# Designing a nanobody against a polyketide cyclase/dehydrase

The target is a polyketide cyclase/dehydrase from Halobacteriales.

Target sequence: MTLNPSETRIGELSFERTPDGPRLVVSREVDAAPAVVWNLLTDTHCWPEWGPSIVGVACEERFVRAGTRGHVRTVGGLELPFHVTECTDRRWTWRVAGVPATGHRVEPLREGCRVAFEVPPLAAAYTLVCWRALATIDQLARNA

Starting nanobody, numbered sequentially along the chain: EVQLVESGGGLVQAGGSLRLSCVASGITLKDSLLAWYRQPPGNERDWVATILEDDVLYADSVKGRFTVSRDNAKNTLYLQMNSLEPEDTATYYCWDLWNNIWGQGTLVTVSS

The two are predicted to dock like this:
Amino acid sequence: MTLNPSETRIGELSFERTPDGPRLVVSREVDAAPAVVWNLLTDTHCWPEWGPSIVGVACEERFVRAGTRGHVRTVGGLELPFHVTECTDRRWTWRVAGVPATGHRVEPLREGCRVAFEVPPLAAAYTLVCWRALATIDQLARNA
Amino acid sequence: EVQLVESGGGLVQAGGSLRLSCVASGITLKDSLLAWYRQPPGNERDWVATILEDDVLYADSVKGRFTVSRDNAKNTLYLQMNSLEPEDTATYYCWDLWNNIWGQGTLVTVSS
Repeated sequence: MTLNPSETRIGELSFERTPDGPRLVVSREVDAAPAVVWNLLTDTHCWPEWGPSIVGVACEERFVRAGTRGHVRTVGGLELPFHVTECTDRRWTWRVAGVPATGHRVEPLREGCRVAFEVPPLAAAYTLVCWRALATIDQLARNA
Repeated sequence: EVQLVESGGGLVQAGGSLRLSCVASGITLKDSLLAWYRQPPGNERDWVATILEDDVLYADSVKGRFTVSRDNAKNTLYLQMNSLEPEDTATYYCWDLWNNIWGQGTLVTVSS
């Protein structure tokens, strides 16, 4: 497990079993209320702000729930359909273009929360994107 | 018309070095999310490294031995592999994650 690019950033990478099977989990402690972070993760209007791979979202529902469908526009210019597969208390998952994609969760801590992305092992390269997203989520949550 | 083409693979003795290249056409690599993967014979593809702008992450198995770099003028991604071991034997692929394009692969064989 590597803390590149910065040893001063609070970031963790672990291998965990999830309801969807084994995943690489990239996480960060954030000094903000769990609800603030959860709103950032579920508010489709915020996805382009913290998601480095997303430049736009077309979705009738602003806040996702189980069964939400829409499209994301990627930085590569693709418009990909998405389908939210689970959205329970503080964890949501989706499929993008028919393929299982990231899981997203918020774990309350005594002070603040831990925010985590669950990455399918074949998509391990995406963990770099998740680290950047977590840093941005941290900044957005502290400024809220 | 979008292609990624790997090259530089070959047979090398343990302890040796190789530099792999991944040349892109039809897309610009400068701002893309790029990765190297490898597939050992009879196994699934394994992540090797990822680069985005100046940030690079490496799998633990290659850290300190492999270096990723990008030459934007040549639109080329490189993987410098040093201190090669027999377990590094694999077909190496580059992947542009944001455009979802894989190269065809280049075979690296490390003999003991």

Nothing here was tested at the bench: all structures and effects on binding come from computation.

## Mutant 1: Val56 to Thr, Trp98 to Asn

What happens with polar residues at these CDR2 and CDR3 positions?

Prediction: The pair is expected to hurt binding badly, and no reliable pose emerges. Val56 has no stable target contact, whereas Trp98 rests on the target's Ser53 and Val75. Losing that broad ring is the likelier cause, though neither change is tried alone.

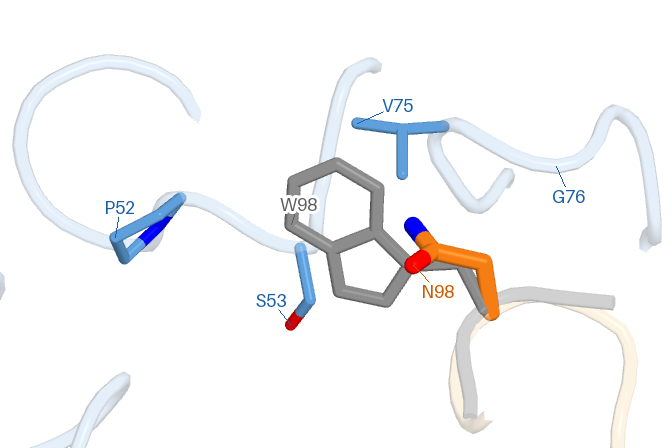
Trp98 to Asn on the earlier pose, near Ser53 and Val75, with the old side chain gray, the new one orange and target residues blue. In every panel, a dashed line is a polar contact in that particular model; a bond that most other predictions lack is treated as absent in the text.

## Mutant 2: Leu57 to Met

How does an unbranched side chain fare here in CDR2?

Prediction: Met is predicted to boost binding. Leu57 lies against the target's helical residues Thr127 and Leu128. Met keeps these and adds Leu13 and Trp131, probably through its longer, more flexible reach. The pose shifts, and the binder's Trp47 also meets Leu13. This becomes the best design so far.

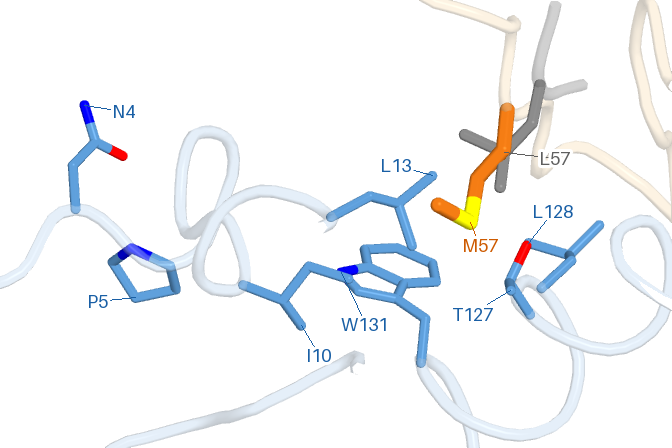
Leu57 to Met beside target Leu13, Thr127, Leu128 and Trp131.

## Mutant 3: Leu52 to Tyr

What does an aromatic ring do at this CDR2 position?

Prediction: Tyr is expected to hurt binding. Leu52 leans on the target's Arg132, and Tyr touches Leu128 as well, but the binder's Trp47 loses target Leu13. That trade may be unfavorable, and Leu52 stays.

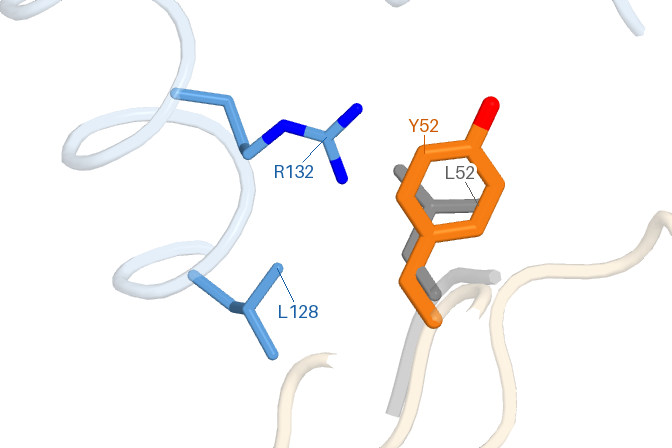
Leu52 to Tyr beside target Leu128 and Arg132.

## Mutant 4: Leu52 to Ile, Leu97 to Asn

What follows from moving a branch in CDR2 and adding an amide in CDR3?

Prediction: Together they are predicted to diminish binding sharply, leaving no dependable pose. The original leucines contact the target's Arg132 and Ala125, respectively. An amide may suit Ala125's methyl group poorly, but Ile could also contribute. Neither is kept.

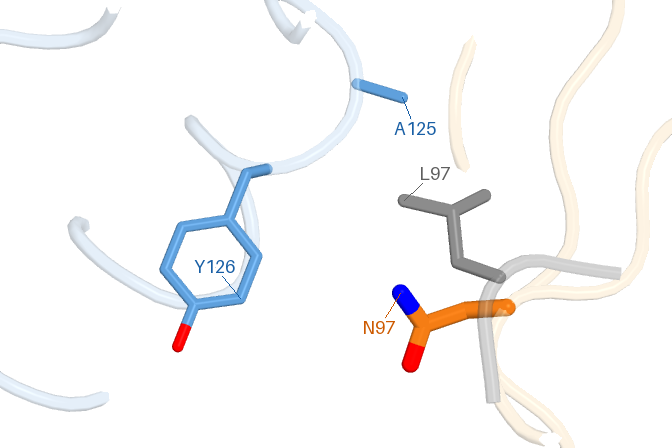
Leu97 to Asn on the earlier pose, near target Ala125 and Tyr126.

## Mutant 5: Asp55 to Arg

What does reversing this CDR2 charge do?

Prediction: The reversal is expected to hurt binding severely, with no trustworthy pose. Asp55 forms a salt bridge with the target's Arg132 and sits against Leu128 and Trp131. Arg would plausibly replace attraction with repulsion, so Asp remains.

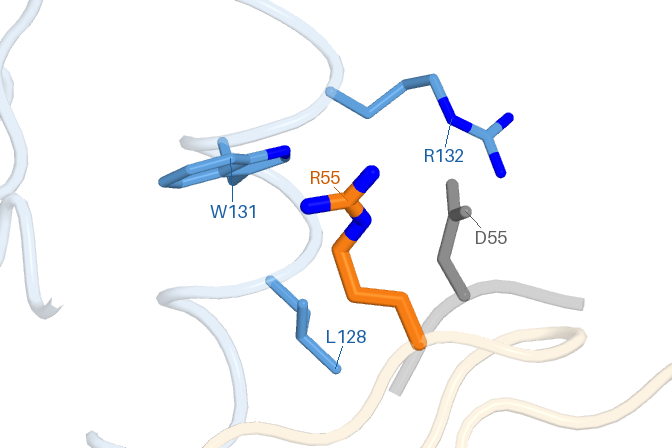
Asp55 to Arg near target Leu128, Trp131 and Arg132.

## Mutant 6: Thr50 to Arg

How does a long, charged residue fare at this CDR2 site?

Prediction: Arg is predicted to diminish binding greatly, and the model settles on no convincing pose. Thr50 fits against the target's Ala125 and Leu128 and hydrogen-bonds to the Ala125 backbone. So close to the helix, there is probably little room for bulk or charge. Thr stays.

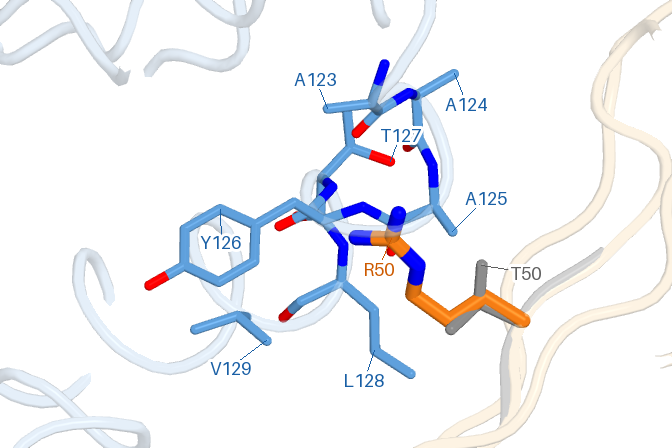
Thr50 to Arg on the earlier pose, beside target Ala123 through Val129.

## Mutant 7: Ala35 to Gly

What comes of removing a methyl group in CDR1?

Prediction: Binding is expected to stay about the same. Ala35 only grazes the target's Ala125, and Gly makes no lasting contact. The binder's Thr50 also loses its packing and hydrogen bond with Ala125, suggesting that this bond is not essential by itself. The change is not adopted.

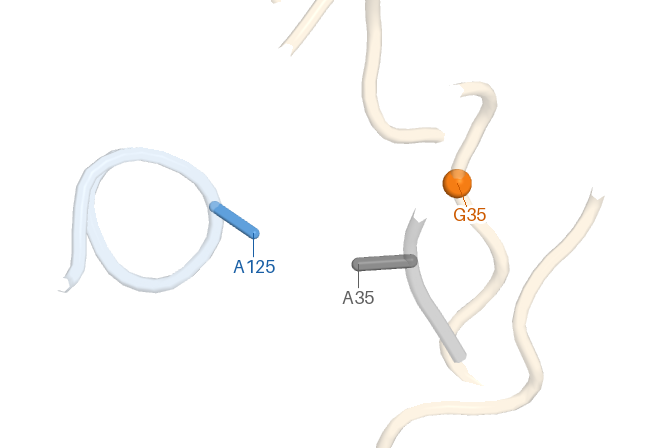
Ala35 to Gly near target Ala125.

## Mutant 8: Leu52 to Met, Asp55 to Pro

What happens when these CDR2 neighbors of the target's Arg132 both change?

Prediction: A large loss of binding is predicted, with no reliable pose. Leu52 packs against Arg132 while Asp55 pairs with its charge. Pro cannot form that salt bridge and restricts the backbone, making it a suspect, although Met's share is unknown. Both are dropped.

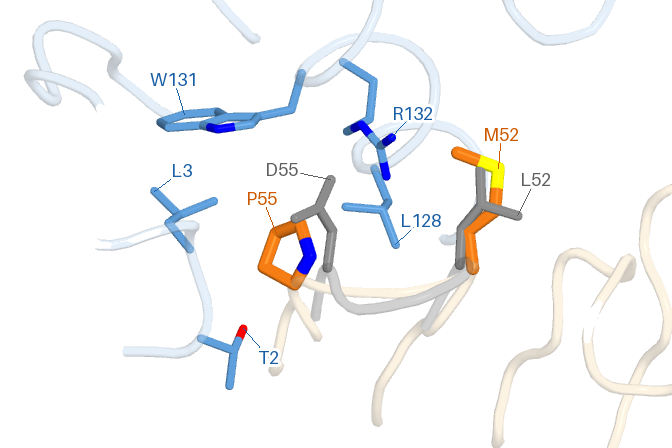
Leu52 to Met and Asp55 to Pro near target Leu128, Trp131 and Arg132.

## Mutant 9: Leu33 to Val

How does a shorter hydrophobic residue fare in CDR1?

Prediction: Val is expected to help binding. Like Leu, it contacts the target's Val129, and the gains appear in the binder's CDR3: Trp95 meets target Ala125, Leu97 meets Tyr126, and Trp98 meets Pro52. Trp47 loses target Leu13. The smaller side chain may let CDR3 settle closer, and this is now the best design so far.

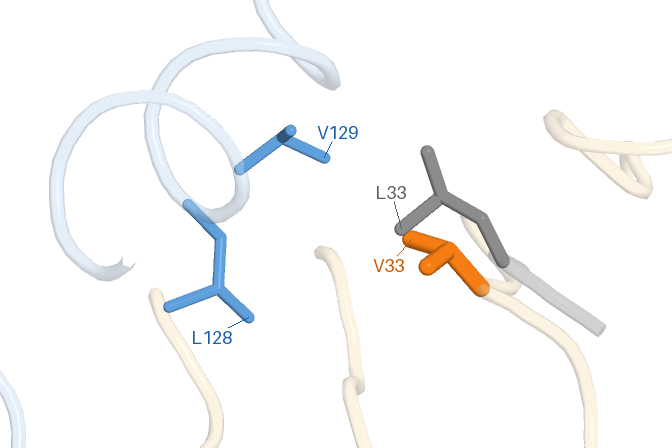
Leu33 to Val beside target Leu128 and Val129.

## Mutant 10: Asp55 to Glu

What does lengthening this CDR2 acid do?

Prediction: Glu is expected neither to help nor to hurt appreciably. It preserves the salt bridge to the target's Arg132 while giving up Asp's packing on Leu128 and Trp131. Considered alongside the Arg mutant, this suggests that charge matters more than exact shape. Asp is retained.

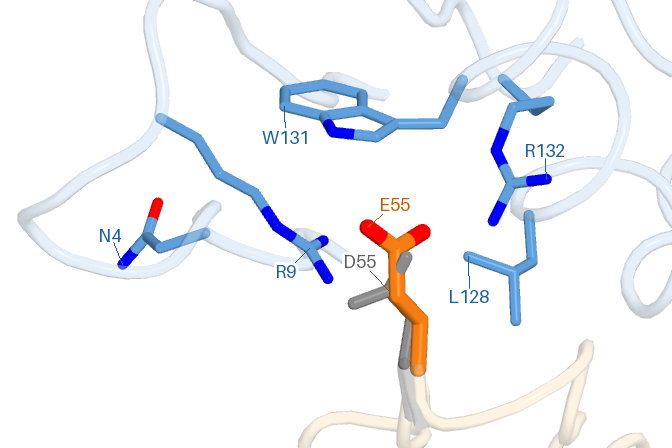
Asp55 to Glu near target Arg9, Leu128, Trp131 and Arg132.

## Mutant 11: Thr50 to Asp

What about a short acid at this CDR2 site?

Prediction: Asp is predicted to diminish binding steeply. It still touches the target's Ala125 and Leu128 but lacks Thr's hydrogen bond to the backbone. The pose shifts, and the binder's Leu97 leaves Ala125. Since the Gly35 mutant tolerates losing that bond, burying a charge is the likelier problem. Thr stays.

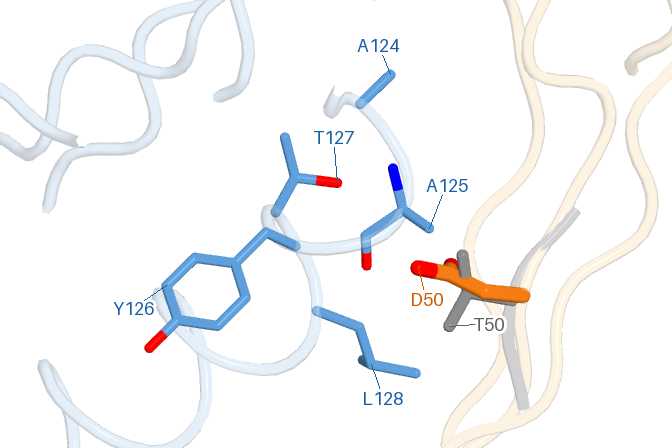
Thr50 to Asp beside target Ala124 through Leu128.

## Mutant 12: Thr50 to Met, Trp98 to Met

How does methionine fare at these CDR2 and CDR3 sites?

Prediction: The combination is expected to hurt binding heavily and yields no credible pose. Thr50 nestles against the target's Ala125 and Leu128, while Trp98 now spans Pro52, Ser53, Val75 and Val129. Met may be too long for the first site, too slender for the second, or both. Neither change is kept.

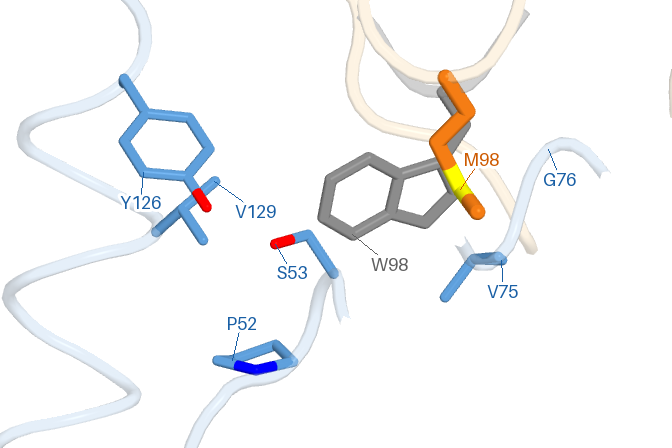
Trp98 to Met on the earlier pose, near target Pro52, Ser53, Val75 and Val129.

## Mutant 13: Trp95 to Glu, Leu97 to Asn

What do polar side chains do at these CDR3 positions?

Prediction: They are predicted to diminish binding greatly. Trp95 and Leu97 cover the target's Ala125, with Leu97 also on Tyr126, and their replacements merely brush these residues. The binder's Trp98 loses target Val129, and Tyr37 loses its hydrogen bond to the Leu122 backbone. This patch seems to need hydrophobic cover, though the changes cannot be judged separately. Both are discarded.

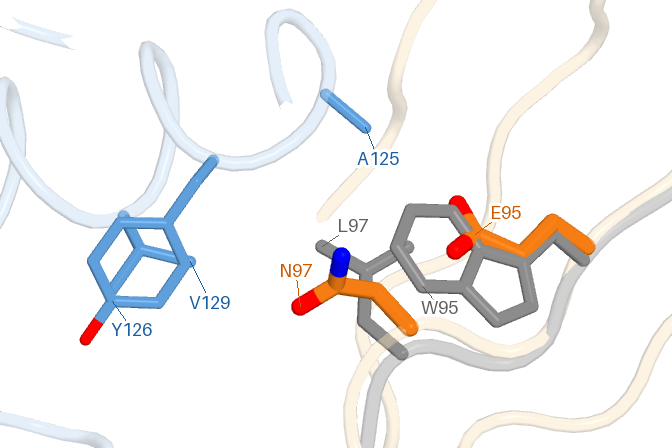
Trp95 to Glu and Leu97 to Asn near target Ala125, Tyr126 and Val129.

## Mutant 14: Thr50 to Leu, Ile51 to Val

What results from enlarging one CDR2 residue and trimming the next?

Prediction: This pair is expected to hurt binding considerably, and the nanobody adopts a different pose. Leu50 contacts the target's Phe15, Leu24 and Pro121 in place of Thr's partners, Ala125 and Leu128. Position 51 goes from grazing Leu128 to grazing Phe15. Crowding at position 50 would fit the Arg and Met results, but Val51 may contribute. Neither carries forward.

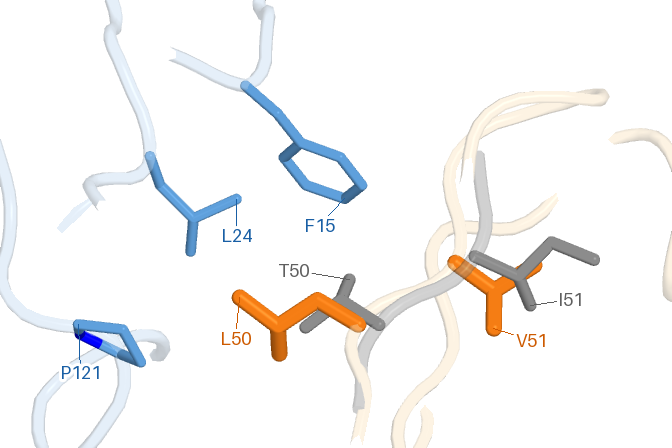
Thr50 to Leu and Ile51 to Val near target Phe15, Leu24 and Pro121, with the old binder laid onto the new pose.

## Mutant 15: Leu52 to Trp, Asp54 to Phe

How does a pair of aromatic residues fare in CDR2?

Prediction: The pair is predicted to boost binding. Trp52 keeps Leu's current contacts with the target's Leu128 and Arg132 and adds Pro52 and Val129. Asp54 has no stable partner, but Phe54 packs against target Leu3 and forms a backbone hydrogen bond with Arg9. The binder's Asp55 gains a salt bridge to Arg9, and Trp47 regains Leu13.

These gains apparently outweigh the loss of Tyr37's hydrogen bonds to the target's Leu122 and Ala125, and of Thr50's packing on Ala125. Neither change can take sole credit, and the Tyr52 result shows that a ring alone is no guarantee. This becomes the best design so far.

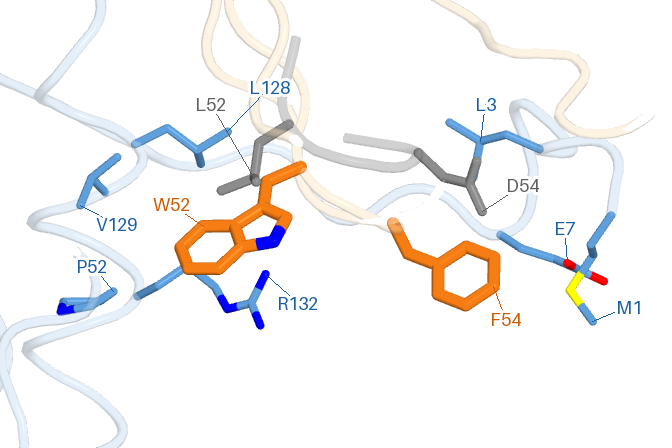
Leu52 to Trp and Asp54 to Phe near target Leu3, Pro52, Leu128, Val129 and Arg132.

## Mutant 16: Met57 to Leu

What does the original CDR2 residue do in this new setting?

Prediction: Going back to Leu is expected to hurt binding. It keeps the target's Thr127, Leu128 and Trp131 but loses Met's reach to Gly11, Glu12 and Leu13. As the pose shifts, the binder's Phe54 lets go of target Leu3 and Arg9, although Tyr37 regains hydrogen bonds to the target backbone. Met appears to link the helix with the N-terminal segment, and it stays.

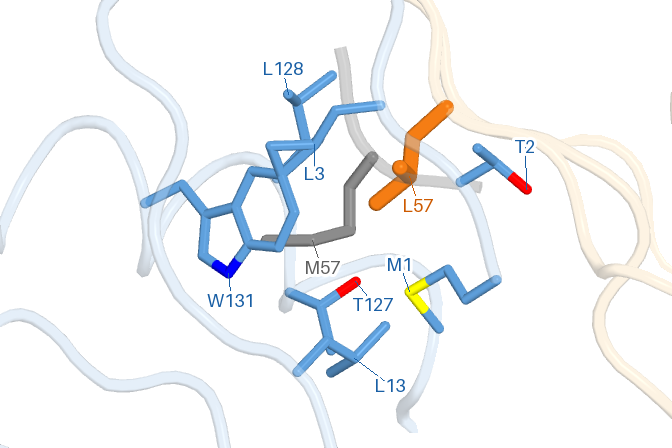
Met57 to Leu near target Leu13, Thr127, Leu128 and Trp131.

## The final design

The best design overall is mutant 15, carrying Leu33 to Val, Leu52 to Trp, Asp54 to Phe and Leu57 to Met. It is predicted to bind far better than the starting nanobody, with a confidently modelled interface.

Final sequence: EVQLVESGGGLVQAGGSLRLSCVASGITLKDSVLAWYRQPPGNERDWVATIWEFDVMYADSVKGRFTVSRDNAKNTLYLQMNSLEPEDTATYYCWDLWNNIWGQGTLVTVSS

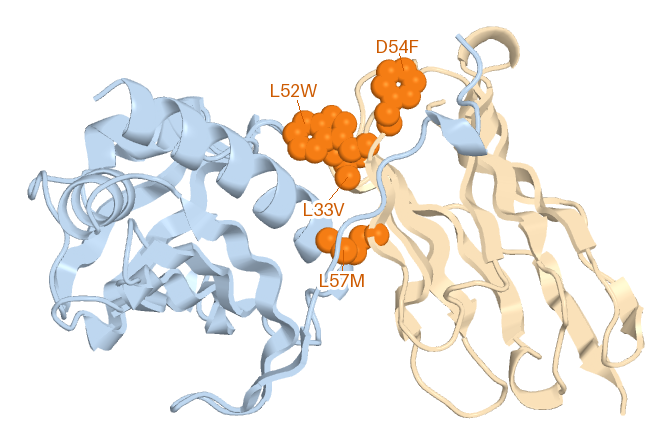
The final complex, with the target pale blue, the binder pale orange and the changed side chains as orange spheres.

## What this target wants from a binder

The predictions favor hydrophobic cover for the target helix around Ala125, Leu128 and Val129. The binder supplies it through framework residues Tyr37 and Trp47, a compact Val33, and Trp95 and Leu97, with Trp98 extending to neighboring target loops. Position 50 appears to need something small and uncharged, like Thr. Position 55 favors an acid facing target Arg132, which the binder's Glu53 also engages.

The predictions also favor reaching the target's N-terminal segment, with flexible Met at 57 and the combination of Trp52 and Phe54. In the final model, the binder's Phe54 and Val56 make backbone hydrogen bonds to target Arg9, while framework Arg70 and Asn72 do so to Leu3 and Met1.

The changes to avoid, on these predictions, are bulk or charge at 50, positive charge at 55, Tyr at 52 on its own, and a return to Leu at 57. Replacing the hydrophobic residues at 95, 97 and 98 also looks risky, though that evidence comes only from paired changes.